Point mutations in a minibinder against the late competence development protein ComFB

Target, ComFB from Cyanophyceae: MTKTIVNLTLPILVEEIEFALNQYPHHPYQQAFANPDLRQELIAYVLSRVFSLYVVVDEEKQQRIDFKNMYYKPEQKKEREAYIHEGIHYLIEKYAEYVYHHIPSGTNSGFTPSNWFG

Starting binder, 74 residues: SSPAELAAELEAAEQFLQQTTALVRIFGRAVAEASEEDSEELRDFARRRLRVSRRLLRQARRRLRRVRRRIRQQ

This is the structural model for those sequences.
């Protein structure tokens, strides 16, 4: 029997971050966050500060999850949006000198193991 | 990277693979359930989450392969 704790908010957040970044100027914001390391840091920044829905999943059992409550919670969405914008500004300032001169071409590995579970 | 750091990276990559695999299964089932209930709103929600979850699973698989390669090369 294998049970796993799963963060159902993660795919929602990934999409919301993409939407938010599209509203920013291409340079320096979209270029900087094309770097997978910086993108993962933004995900971790927001996940550590917002309400997240965790479920226990048993691979041997059927589970029903009420996604309607996740979809229709505008207060939680507003909270996520606020922290996304806060995280974008925080991280761009933290990496300003590096971003200005050394924006990756998109082939960088970008793995940061601790960012995915934060 | 030290051997201890690589071991921690391996554990994190394995956990991420496990989580993203579960997300794909969860939202795949949600799409099927929403289609049976003929709920376009829930189906669209589940389909979007499934699409993102599949992308994350691909990233998890790539990350795990890279970590395993680095361990074999040390």
């Amino acid at each position: 029997m294998t049970k796993t704790i799963v963060n159902l908010t993660l795919p929602i957040l990934v999409e919301e971050i993409e939407f938010a970044l599209n509203q920013y100027p291409h340079h320096p914001y979209q270029q900087a966050f094309a770097n997978p390391d910086l993108r993962q840091e933004l995900i971790a920044y927001v996940l550590s500060r917002v309400f997240s829905l965790y479920v226990v999943v048993d691979e041997e059992k059927q589970q029903r999850i009420d996604f309607k409550n996740m979809y229709y919670k505008p207060e939680q969405k507003k909270e996520r949006e606020a922290y996304i914008h806060e995280g974008i500004h925080y991280l761009i300032e933290k990496y300003a000198e590096y971003v200005y001169h050394h924006i990756p071409s998109g082939t960088n590995s970008g793995f940061t193991p601790s960012n995915w579970f934060g | 990277s030290s051997p201890a750091e690589l071991a921690a990276e391996l554990e994190a990559a394995e956990q991420f693979l496990q989580q993203t695999t579960a997300l794909v299964r969860i939202f795949g089932r949600a799409v099927a359930e929403a289609s049976e209930e003929d709920s376009e709103e829930l189906r669209d929600f589940a389909r979007r989450r499934l699409r993102v979850s599949r992308r994350l699973l691909r990233q998890a698989r790539r990350r795990l392969r890279r970590v395993r390669r680095r361990i074999r090369q040390q």

The site combined a helical stretch of the target (L10 to E18), strand and loop residues (T4, V6, L8, V57, I65) and a second helical segment (F67 to Y71). The binder's first helix laid L23, I26, F27 and A30 against a largely hydrophobic surface that included target L8 and F67. Its second helix contributed F45, V52 and L56, along with R48, R49 and R55, which paired with target E15 or E18. All structures and binding outcomes described here were predicted by computation, and none was measured. Each trial mutated the parent, meaning the best binder up to that point.

In trial 1, once R48L was introduced, the binder was predicted to bind more loosely. R48, in the second helix, had formed a salt bridge with target E15, whereas leucine could only rest against the glutamate, leaving its charge uncompensated. New contacts appeared, including a salt bridge from binder D38 to target K68, but binder I26 and F27 both came off target F67. The decline may therefore have reflected both the missing ion pair and a shifted interface. R48 was kept.

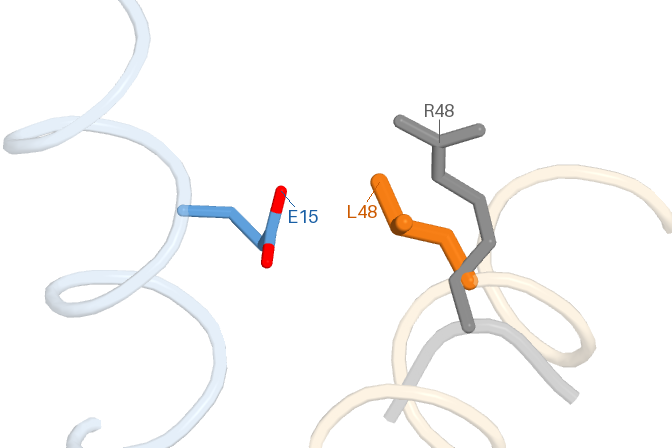
R48L beside target E15, with the old side chain in gray, the new one in orange and target residues in blue, as in all close-ups. Each close-up shows one of several predicted models, with close polar atoms joined by dashes; the text goes by what most predictions agree on, which may be fewer bonds.

Trial 2 introduced E37L, and the result was a decline in predicted binding. From the loop between the binder's helices, E37 had formed a salt bridge with target R64. Leucine made no lasting contact, and binder I26 lost its packing on target F67. An acidic side chain apparently suited this basic neighbor better, and E37 stayed.

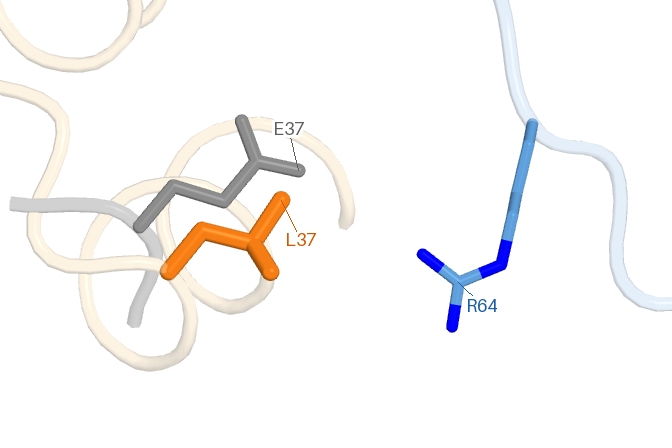
E37L and target R64.

In trial 3, I26R appeared to leave predicted affinity much lower. I26, in the first helix, had nestled among target L8, V57, I65 and F67, and with arginine there the binder could not be placed reliably. The likely cause was the cost of burying a long, charged side chain among nonpolar ones. The mutation was discarded.

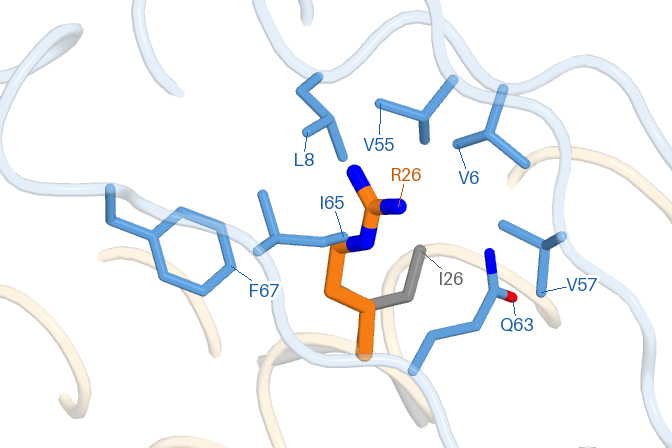
I26R laid onto the parent's pose, with target L8, V57, I65, F67 and nearby residues.

The predicted consequence of F45W, in trial 4, was strengthened binding. F45, in the second helix, had lain against target F67 and Y71. Tryptophan kept both partners and also reached target I12 and M70, so its larger ring system plausibly covered more of the hydrophobic surface spanning the two helical segments. The F45W variant became the parent.

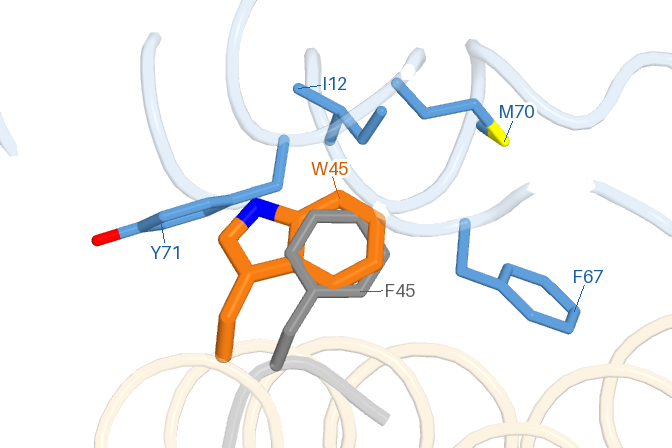
F45W with target I12, F67, M70 and Y71.

In trial 5, R66W left the binder with about the same predicted affinity. Neither arginine nor tryptophan at this position, far along the second helix, engaged the target consistently, so the aromatic ring seemed to have nothing to bury itself against. Binder R49 lost its packing on target P11 without evident cost. The parent was retained.

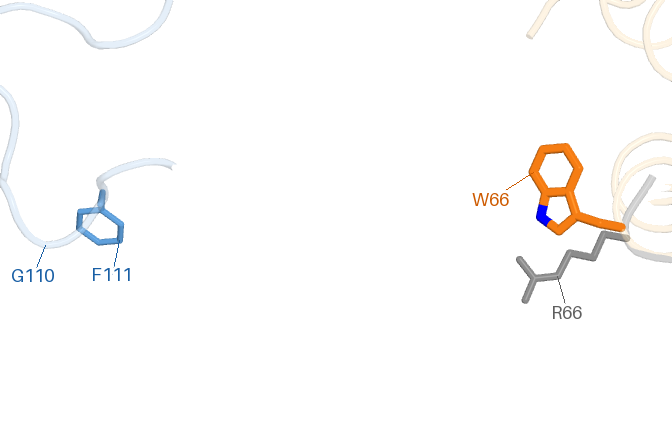
R66W with target G110 and F111.

After A34M, in trial 6, the modelled binder held the target about as tightly as the parent did. Alanine in the binder's loop had made no stable contact, while methionine reached target F67, and binder E33 and D38 gained salt bridges with target R64 and K68, respectively. However, binder F27 lost target L8 and binder R49 lost target P11. The gains and losses may have cancelled, and A34M was not carried forward.

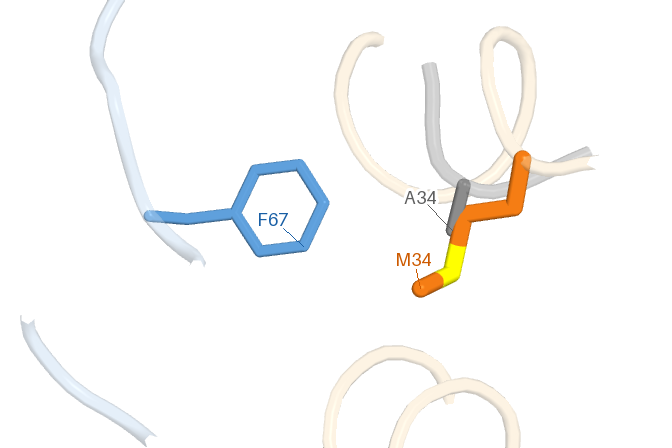
A34M and target F67.

In trial 7, once F16K was introduced, the binder was predicted to bind more tightly. In the parent, F16 of the first helix had leaned on N115 and F117 near the target's C terminus, and lysine gave up that packing. Meanwhile, binder Q18 and Q19 gained hydrogen bonds to the backbone of target M1 and I5, respectively. One interpretation is that releasing the target's tail let the helix settle better against its N-terminal segment. F16K/F45W became the parent.

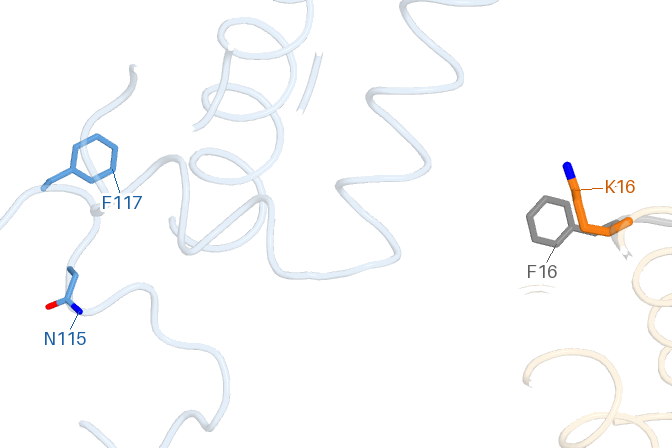
F16K with target N115 and F117.

Trial 8 introduced F27K, which brought a steep decline in predicted binding. F27, in the first helix, had rested on target L8 and P11, and the lysine variant yielded no dependable binding pose. Lysine had been accommodated at binder position 16, but here it presumably put a charge into the hydrophobic center of the interface while removing an aromatic ring. F27 was kept.

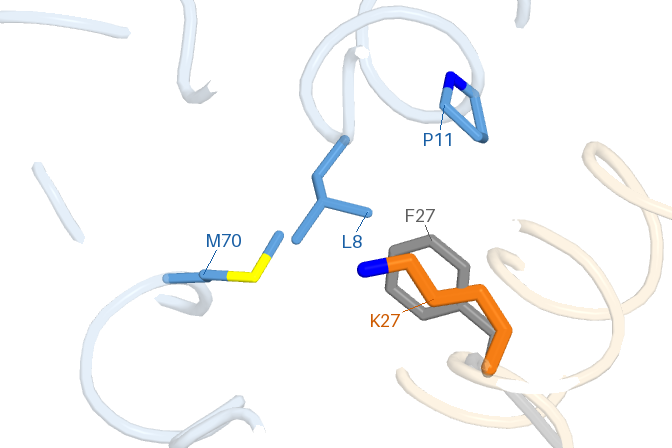
F27K laid onto the parent's pose, with target L8, P11 and M70.

In trial 9, Q19V appeared to leave predicted affinity lower. Q19, in the first helix, had hydrogen-bonded to the backbone of target I5, a strand residue. Valine, which has no polar side-chain group, only grazed target T4, I5, V6 and F117. The bond from binder Q18 to target M1 also disappeared, although binder E41 gained packing on target Y71. The exposed backbone probably favored a polar partner, and Q19 remained.

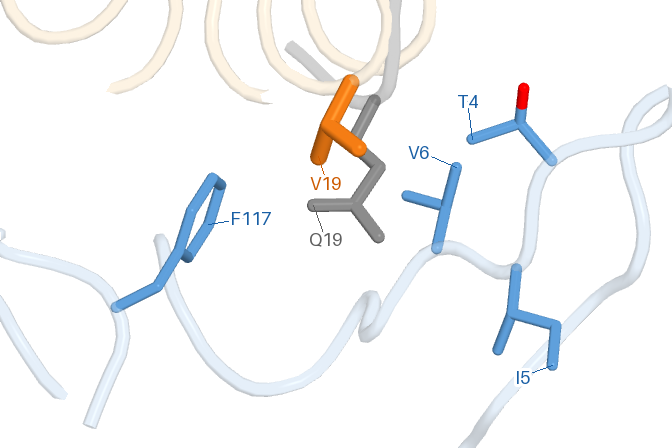
Q19V with target T4, I5, V6 and F117.

The predicted consequence of S53Q, in trial 10, was greatly weakened binding. S53, in the second helix, had made only glancing contact with target P11, yet with glutamine no credible pose emerged. So faint a contact did not explain the loss, although there may have been room only for a small side chain. The serine was retained.

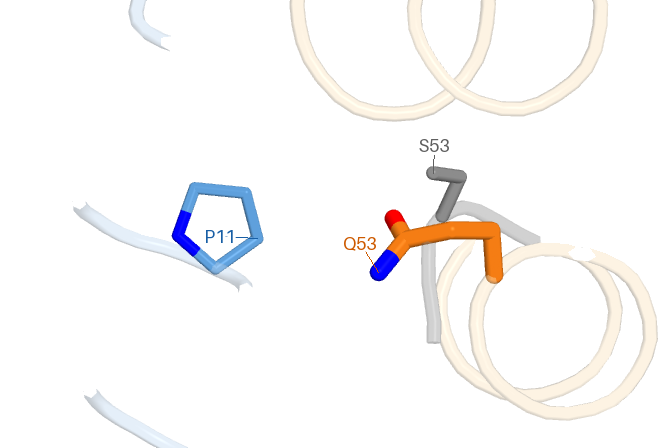
S53Q and target P11.

In trial 11, the reversion W45F left the binder with much lower predicted affinity. Phenylalanine still touched target I12, F67, M70 and Y71, as tryptophan had, and binder A46 gained contact with target F67. However, binder Q18 and Q19 lost their hydrogen bonds to the target backbone, and binder R48 lost its packing on target E15. The direction agreed with trial 4, but the contacts at position 45 alone did not account for the size of the drop. W45 stayed.

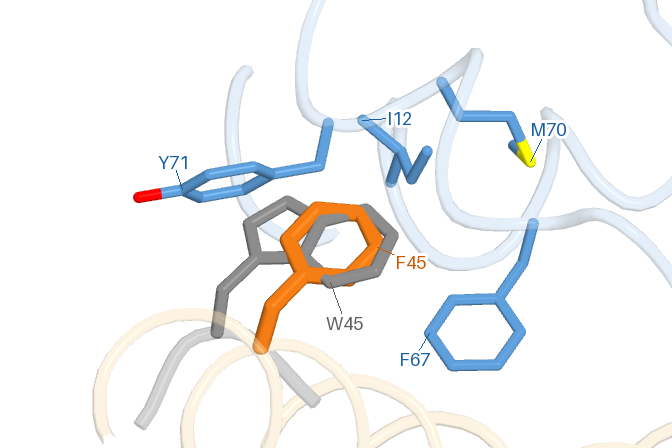
W45F with target I12, F67, M70 and Y71.

After R49Y, in trial 12, the modelled binder held the target far more loosely than the parent did. R49, in the second helix, had packed against target P11, I12 and E15, with a hydrogen bond to the P11 backbone and a salt bridge to E15. Tyrosine kept the packing but neither polar interaction. Binder W45 also came away from target I12, and binder Q18 and Q19 lost their bonds to the target backbone, suggesting that the rigid ring disturbed the fit more widely. The mutation was discarded.

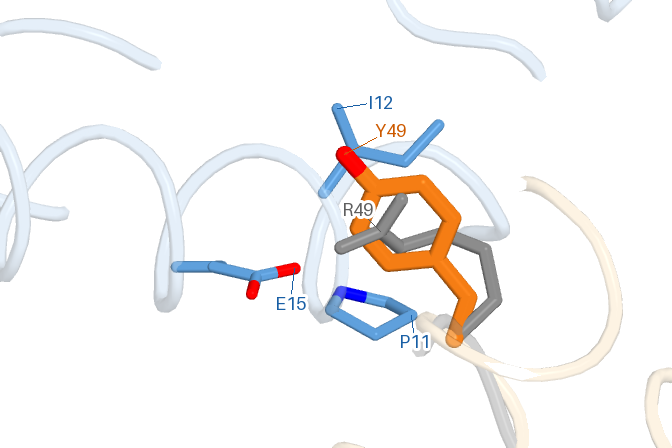
R49Y with target P11, I12 and E15.

In trial 13, once W45L was introduced, the binder was predicted to bind more loosely. Of tryptophan's partners, target I12, F67, M70 and Y71, leucine retained only Y71, and the bond from binder Q18 to target M1 was lost. Leucine was probably too small to span the patch. It nevertheless cost less than phenylalanine had, so size alone did not order the substitutions. W45 was again kept.

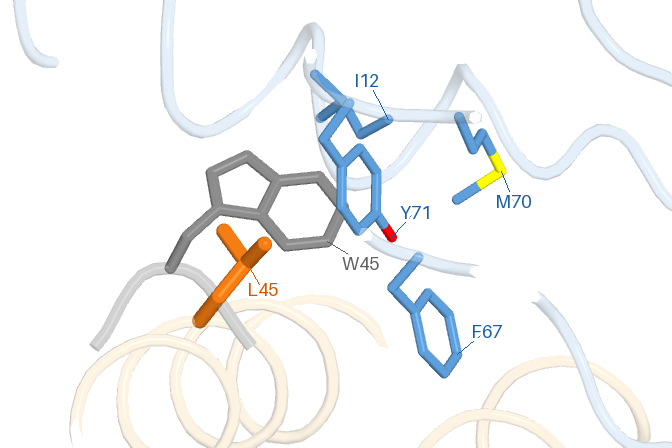
W45L with target I12, F67, M70 and Y71.

Trial 14 introduced R49M, which gave an improvement in predicted binding. Like tyrosine, methionine packed against target P11, I12 and E15 without arginine's hydrogen bond or salt bridge. The gain came even though binder Q18 lost its bond to target M1 and binder F27 left target L8. Arginine's polar interactions were thus dispensable, and the position seemed to prefer a slender, flexible, nonpolar chain to a charge or a ring. F16K/F45W/R49M became the parent.

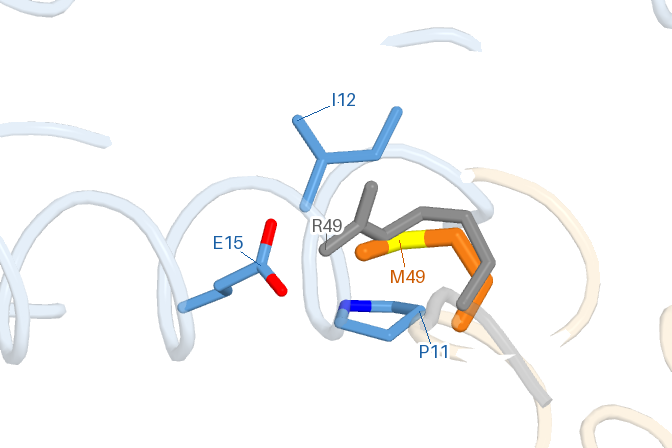
R49M with target P11, I12 and E15.

In trial 15, R66Q appeared to leave predicted affinity where it was. Like arginine and tryptophan, glutamine formed no persistent contact with the target, consistent with this part of the second helix lying outside the interface. The parent was unchanged.

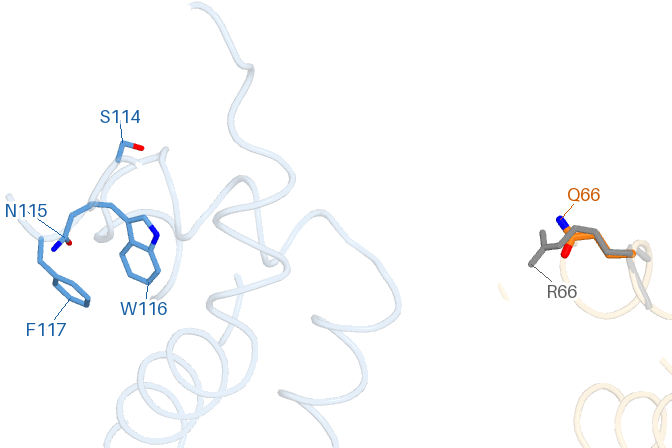
R66Q with target S114, N115, W116 and F117.

The predicted consequence of I26V, in trial 16, was preserved binding. In this parent, I26 had contacted target L8 and F67. Valine kept both and also met target V57 and I65, while binder A22 gained contact with target T4. Unlike arginine, the smaller branched hydrophobe apparently suited the pocket as well as isoleucine did, but the added contacts brought no clear benefit, and I26 was retained.

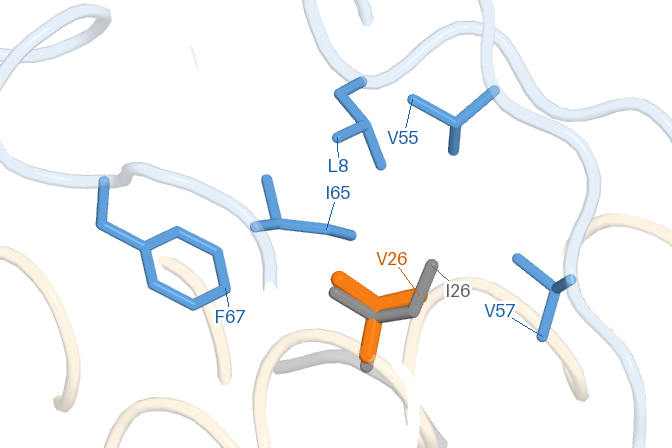
I26V with target L8, V55, V57, I65 and F67.

The best design overall was F16K/F45W/R49M, which was predicted to bind far better than the starting binder.

Final binder: SSPAELAAELEAAEQKLQQTTALVRIFGRAVAEASEEDSEELRDWARRMLRVSRRLLRQARRRLRRVRRRIRQQ

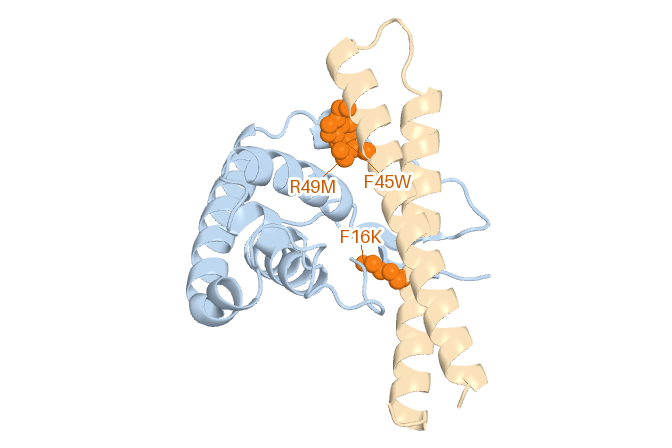
The final complex, with the target in pale blue, the binder in pale orange and the side chains that differ from the start as orange spheres.

Taken together, the predictions favored a hydrophobic center built from both binder helices: isoleucine or valine at position 26 against target L8 and F67, phenylalanine at 27 near target P11, tryptophan at 45 across target I12, F67, M70 and Y71, and methionine at 49 over target P11 and I12. Around it, they favored binder Q19 for the backbone of target I5, binder R48 for target E15, and lysine over phenylalanine at binder position 16. Binder E37 was preferred to leucine, although its salt bridge was absent from the final model. Binder L23, V52 and L56 added nonpolar packing and binder R55 paired with target E18, but these were not varied. Methionine at binder position 34 and the substitutions at 66 made little difference. The predictions argued against positive charge at binder positions 26 and 27, smaller side chains at 45, tyrosine at 49, glutamine in place of the small S53, and aliphatic replacements for Q19, E37 or R48.